Minibinder variants against an Actinomycetes HTH hxlR-type domain-containing protein

The binder covers a patch of strands, loops and flanking helices on an HTH hxlR-type domain-containing protein from Actinomycetes. The strands offer hydrophobic alanine, methionine, valine and leucine, while the loops and helices add polar and charged groups. All structures and outcomes here are computed rather than measured, and real binding may differ.

Target sequence: MTVGVRAEDHPLTWAVRHIGDWWTLEMLHDAYDGLTHFEEFRDSRQWAPGVVANRLDTLVRTGLMAHMPSDSEPRHDAYVLTELGRSLRPVLLALAAWANGRLPAGRRSVVLVDAATGQEVDPVLVDRATGRRVDTAAHVFAAGPAASAAVRARYTTSAPGMNPPPE

Starting binder, 86 residues: MRNMYDVIHENVKRILREAGLDKEPASDPYLEPRPPLAVVYVYDEKGMPLFLVKLYADGRVKAEGKLSKEVVRRIQEKHREYLASQ

Predicted structure:
């Protein structure tokens, strides 16, 4: 019997474990806006204090933020993006653009703009090497070097450095 | 012409390197009326933040983490000098 592709075989499974809760990207957005203290996160979203504390602890436990104790005042402890947490900004920008695309322009409350000109921008995903959009039929998922037999059976195109299974 | 955010990043990066804090800083520019113009993070080799610096349009600089008062003062002075030159 052929074993189907399991959830743990896919990179999105790992991603969802980090950002799959509905509030995660909203709180990360607040952190990208420079919020670092408990009361700032609490006041930004009007969540109950226990909810904010639990969510900040979750972001720390998953490695997206770090707790930085204050030297002199515990109420001034900071919660700061890790490098991993900061690396999610392009994902957040793409999701915000996707969501805003579902709204009439007059209903968009937060938009991405060029910092120097104030002009609204519409981000798209491109290949760094070619500058071409990657959300086309010309770009497909393929089995990578660490692919299980099930993943290789599912995808017929191999990534560099991965040989197809023998027939 | 360099944009303001690149200059802020280079100013802070230079001061941090002079102080021996030489991981590459990262920053995110923001528009007003949002909070700081830039937030500059410095990470250890495992990607955990050692400190960050927030730089505001009104010339304020705020830091979190273990950063000496002398380094913060130097960043503060350079930030105000840059804003005054604009």
């Amino acid at each position: 019997m052929t074993v189907g592709v399991r959830a743990e075989d896919h990179p999105l499974t790992w991603a969802v474990r980090h950002i799959g809760d509905w509030w995660t990207l909203e709180m990360l957005h607040d952190a990208y806006d420079g919020l670092t203290h408990f009361e700032e996160f609490r006041d930004s979203r009007q969540w109950a204090p226990g909810v904010v504390a639990n969510r900040l602890d979750t972001l720390v436990r998953t490695g997206l933020m770090a707790h930085m104790p204050s030297d002199s005042e515990p109420r001034h402890d900071a919660y700061v993006l890790t490098e991993l947490g900061r690396s999610l900004r392009p994902v957040l920008l793409a999701l915000a653009a996707w969501a805003n695309g579902r709204l009439p322009a007059g209903r968009r409350s937060v938009v991405l703009v060029d910092a120097a000109t104030g002009q609204e921008v519409d981000p798209v995903l491109v290949d760094r090497a070619t500058g071409r959009r990657v959300d086309t039929a010309a770009h497909v998922f393929a089995a990578g070097p660490a692919a299980s037999a099930a993943v290789r059976a599912r995808y017929t195109t191999s990534a560099p450095g991965m040989n197809p299974p023998p027939e | 012409m360099r944009n303001m955010y690149d200059v802020i990043h280079e100013n802070v990066k230079r001061i941090l390197r002079e102080a021996g804090l030489d991981k590459e800083p990262a920053s995110d520019p923001y528009l007003e009326p949002r909070p700081p113009l830039a937030v500059v993070y410095v990470y250890d080799e495992k990607g955990m933040p050692l400190f960050l610096v927030k730089l505001y349009a009104d010339g304020r600089v705020k830091a979190e983490g273990k950063l000496s008062k002398e380094v913060v003062r130097r960043i503060q002075e350079k930030h105000r000098e840059y804003l005054a030159s604009q």

At the start, binder Y41, Y43, P49 and L52 gather around target V80 to E83. Binder D28 pairs with target R86, while binder K54 and E64 reach the target loop from G34 to H37. Replacements always refer to the binder, and each variant is compared with the parent sequence, the best design up to that point.

1. The predicted interaction between the target and the Y43Q+K54R variant suffers. Binder Y43 normally hydrogen-bonds to the backbone of target L81 and rests against T82, E83 and R86, while binder K54 hydrogen-bonds to target G34 and T36. The variant cannot be placed reliably. Losing the aromatic ring or enlarging the charged tip could each be responsible, and neither replacement is kept.

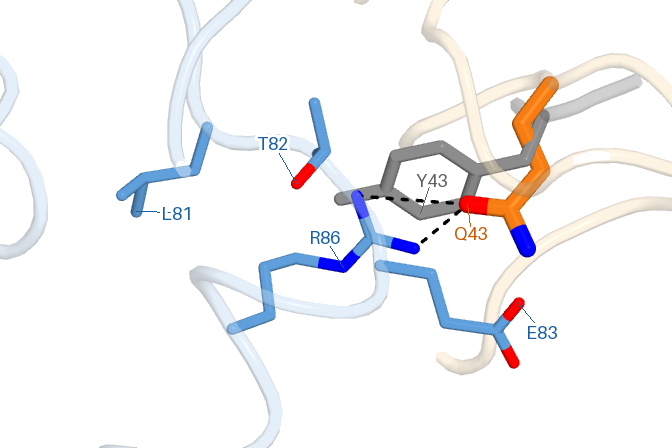
Y43Q is shown with target L81, T82, E83 and R86, the old side chain in gray, the new one in orange and target residues in blue. Here and below, any dashes link polar atoms that lie close in one sampled model; some don't hold up in repeat predictions, and the text doesn't count them.

2. For A26G+K54Y+E64S, the computed verdict is detrimental. In the parent sequence, A26 only grazes target R86, but binder K54 bonds to target G34 and T36, and binder E64 bonds to target H37 beside A78. The new contacts are uncertain. Tyrosine and the short serine may fail to reproduce those hydrogen bonds, and glycine may loosen the binder's first strand. The parent sequence stays.

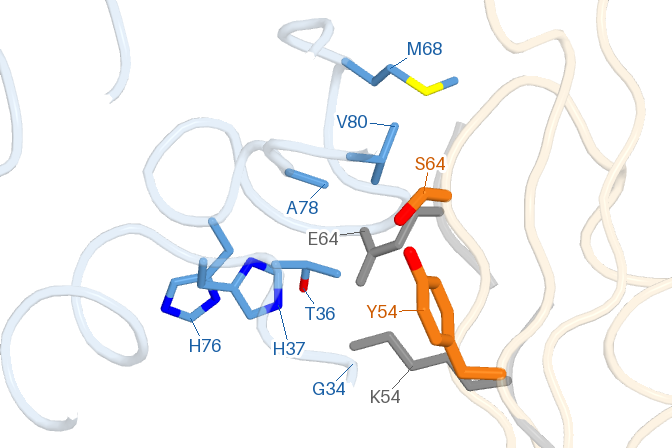
K54Y+E64S is shown with target residues including G34, T36, H37 and A78.

3. The A26K+D28S+Y30E variant is predicted to bind the target about the same. Neither K26 nor S28 holds a lasting contact, so the salt bridge from binder D28 to target R86 disappears. Binder position 30 leaves target Y32 and D33 and, as glutamate, forms its own bridge to R86, though near the like charge of target E83. One bridge plausibly compensates for the other. The variant is not adopted.

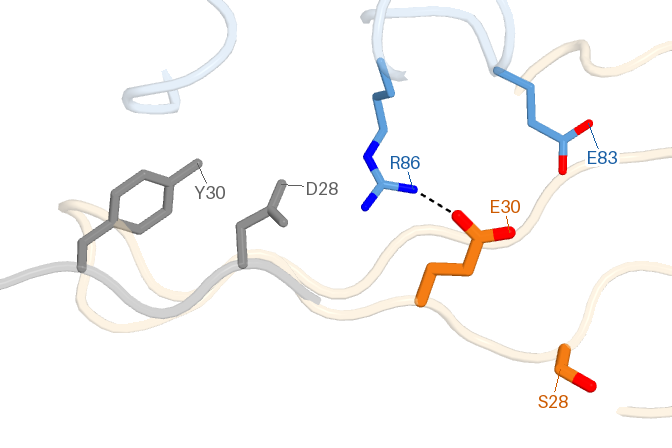
Y30E+D28S is shown with target E83 and R86, with the old binder laid onto the new pose.

4. P49H appears strongly detrimental to predicted binding. Binder P49 sits in a loop and nestles among target A66, M68, V80 and T82. With histidine there, no dependable binding arrangement emerges. This single replacement suggests that the largely hydrophobic site suits a compact ring better than a larger, polar one, and proline may also hold the loop in shape. P49 stays.

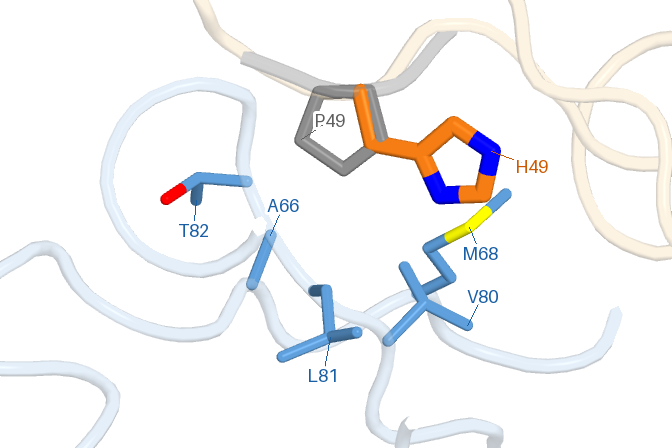
P49H is shown with target A66, M68, V80, L81 and T82.

5. The modelled interaction between the target and the L31H variant is essentially unaffected. Leucine in this binder loop touches target V113 and A115, whereas histidine retains only V113. The A115 contact therefore seems to contribute little, and the parent sequence keeps L31.

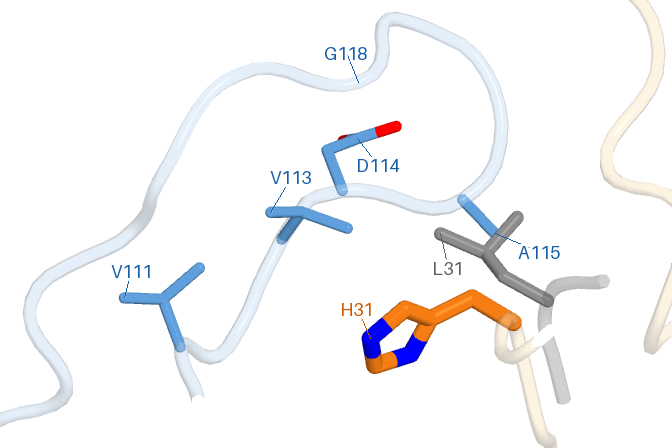
L31H is shown with target residues including V113 and A115.

6. The computed verdict on P35W+Y41E+E64R is strongly detrimental. Beforehand, binder P35 skims target D33, binder Y41 lies against target V80, L81 and R86, and binder E64 bonds to target H37. The variant's placement is unresolved. Putting a carboxylate against hydrophobic residues at position 41 is a plausible cost, but the bulky tryptophan and the charge reversal at 64 could also matter. None is retained.

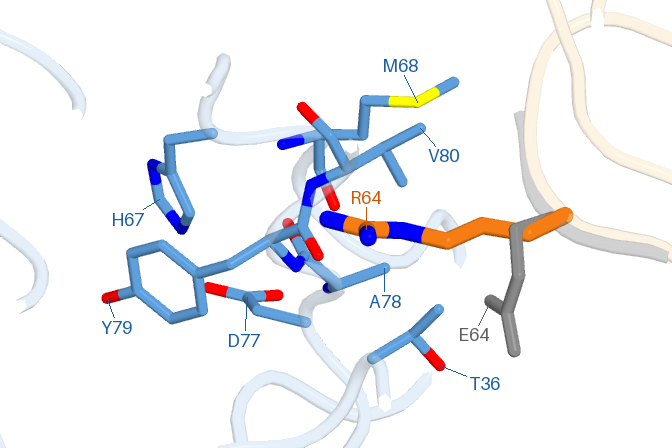
E64R is shown with target residues including T36, M68, A78 and V80, with the variant laid onto the earlier design's pose.

7. With L50F+F51R, the binder is expected to hold the target about as well as before. Both strand positions only brush target M68, before and after, which may explain their tolerance. Elsewhere, gains include a salt bridge from binder E32 to target R89, and losses include the contact of binder P49 with target M68. The parent sequence is unchanged.

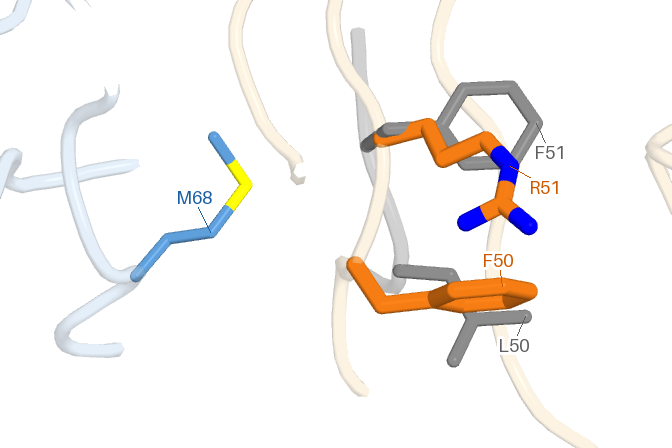
L50F+F51R is shown with target M68.

8. Y5F+Y43F+K54R appears detrimental to modelled binding. Binder Y5 has only a marginal contact with target A115. Phenylalanine at binder position 43 keeps the ring but lacks the hydroxyl that bonds to the backbone of target L81. The variant has no trustworthy placement, and because it shares K54R with variant 1, the effects of positions 43 and 54 remain entangled. It is set aside.

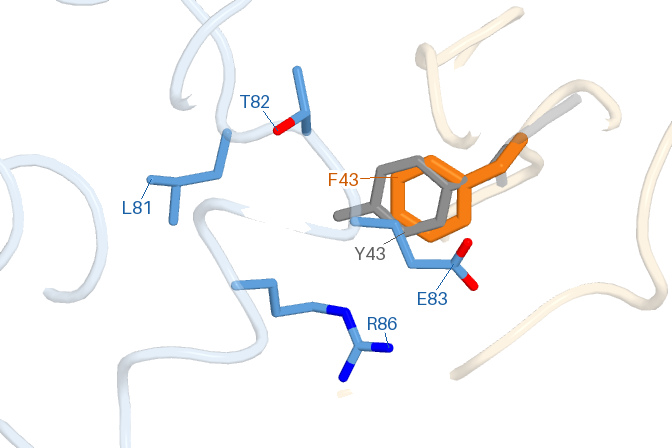
Y43F is shown with target L81, T82, E83 and R86.

9. The predicted interaction between the target and the V39L variant benefits. On the binder's second strand, valine hardly reaches target G34, while the longer leucine settles against it. Glycine leaves its backbone accessible, so the extra reach probably fills a small gap. Binder E64 also gains contact with target T36, and binder L31 leaves target V113 and A115. V39L enters the parent sequence.

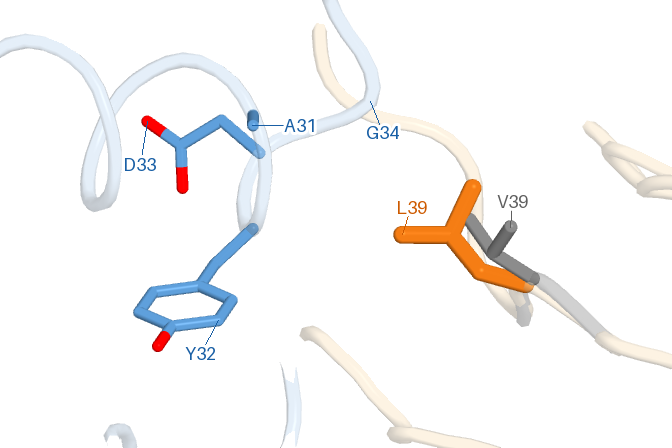
V39L is shown with target A31, Y32, D33 and G34.

10. For S27V+E32S, the predicted verdict is beneficial. Binder position 27 remains at the fringe of target R86. In the binder loop, E32 has no stable partner, but S32 hydrogen-bonds to target D33 through both backbone and side chain. A small neutral hydroxyl should suit that aspartate better than another acid. Binder A26 and D28 also gain packing against target R86, and D28 against target R89. Neither replacement is tested alone, and both are carried forward.

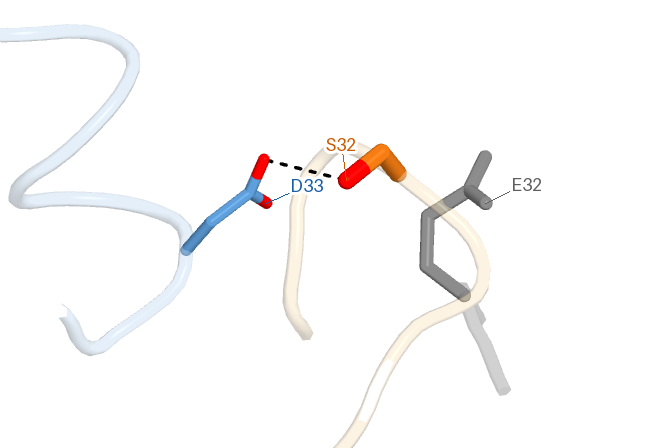
E32S is shown with target D33, with the old binder laid onto the new pose.

11. The A26Q variant is computed to bind the target about the same. Alanine and glutamine at this strand position both lean on target R86, and the longer side chain adds no hydrogen bond to the target. Binder D28 loses its contact with target R89 at little apparent cost. A26 is kept.

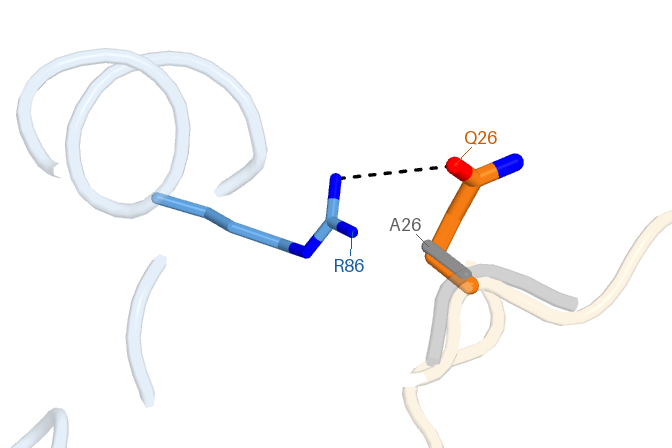
A26Q is shown with target R86.

12. Y30P+P35N+E64Q appears strongly beneficial to predicted binding. In the binder loop, Y30 rests on target D33, whereas P30 only skirts target Y32, D33 and R89. Binder N35 gains a faint contact with target D33. On the binder's fourth strand, Q64 stays against target A78 but gives up glutamate's hydrogen bonds to target T36 and H37. These contacts do not explain so large a gain. Proline may preorganize the loop, or a neutral residue may be easier to bury at 64, but neither effect is isolated. All three join the parent sequence.

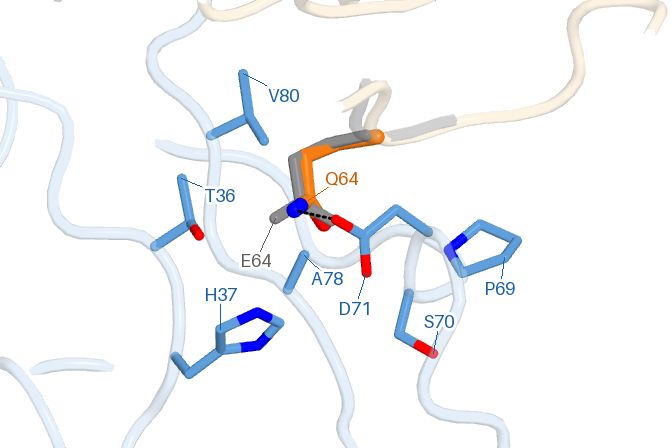
E64Q is shown with target residues including T36, H37, S70 and A78.

13. The modelled interaction between the target and the D28R+S32E variant suffers. Binder R28 puts a positive charge beside target R86, where aspartate makes a salt bridge. Binder E32 keeps the backbone bond to target D33 and adds a hydrogen bond to target H29, but brings its negative charge close to D33. Repulsion at either site could account for the decline. Both replacements are dropped.

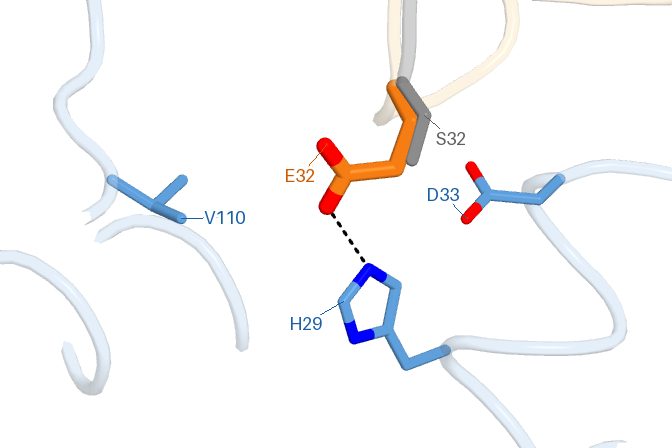
S32E is shown with target H29, D33 and V110.

14. The computed verdict on V27E+Q64W is strongly detrimental. Binder position 27 has little contact with target R86 in either form. Binder W64 keeps the contact with target A78, adds one with H37 and hydrogen-bonds to the backbone of H76, so the contacts offer no clear explanation. The large ring may be hard to accommodate, or glutamate may suit the first strand less well than valine. The parent sequence stands.

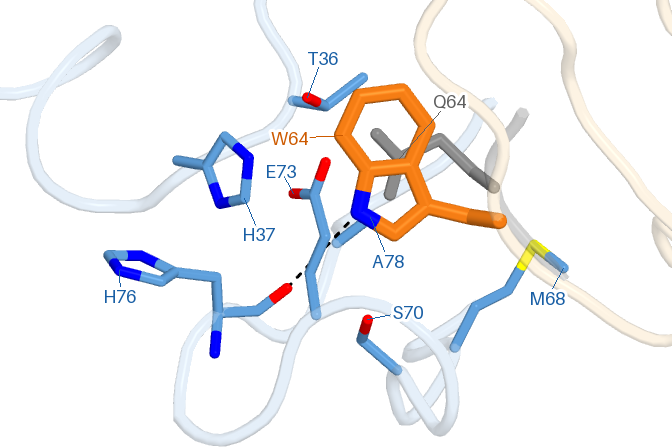
Q64W is shown with target residues including H37, H76 and A78.

15. The Q64A variant is expected to bind the target about the same. Glutamine touches target A78, whereas alanine touches target S70, and binder K54 shifts its packing from target T36 to G34. The amide at binder position 64 thus seems dispensable, although the parent sequence retains Q64.

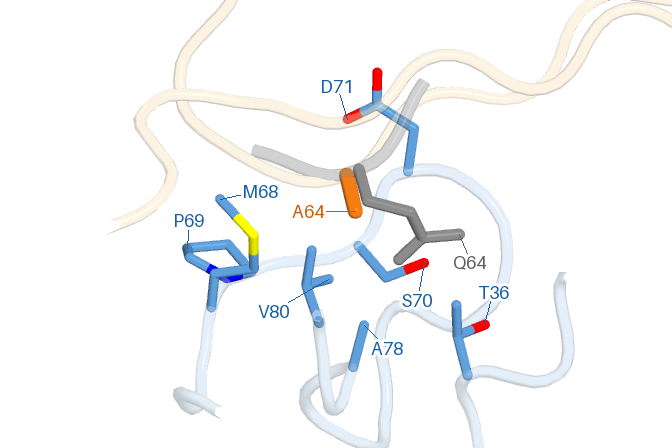
Q64A is shown with target residues including T36, S70 and A78.

The best design overall is variant 12, which carries S27V+Y30P+E32S+P35N+V39L+E64Q relative to the start. It ranks far above the starting binder in the predictions, and its interface is modelled with confidence.

Final sequence: MRNMYDVIHENVKRILREAGLDKEPAVDPPLSPRNPLALVYVYDEKGMPLFLVKLYADGRVKAQGKLSKEVVRRIQEKHREYLASQ

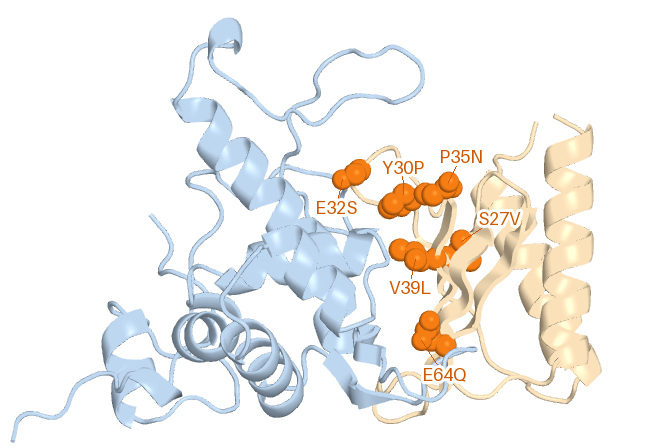
The whole final complex is shown with the target in pale blue, the binder in pale orange and the side chains that differ from the start as orange spheres.

Against this target, the predictions favor a hydrophobic and aromatic center, with binder Y41, Y43, P49 and L52 covering the surface around target V80 to E83. The evidence is most direct for compact P49. Support for Y41, Y43 and the lysine at 54, which bonds to target G34 and T36, comes from their contacts and from combined replacements. Leucine is preferred to valine at binder position 39, against target G34. In the final model, binder G47 and G65 make backbone hydrogen bonds to target E83 and P69 respectively, and binder L31 lies among target H29, Y32, R89 and L92.

Around that center, the predictions favor an acid within reach of target R86, as binder D28 provides, and a small neutral hydrogen-bonding residue such as binder S32 beside target D33. Binder V27, P30 and N35 belong to favorable combinations, and glutamine or alanine serves at binder position 64. The predictions disfavor histidine at binder position 49, along with combinations that put like charges beside target R86 and D33, an acid at binder position 41, or arginine or tryptophan at binder position 64.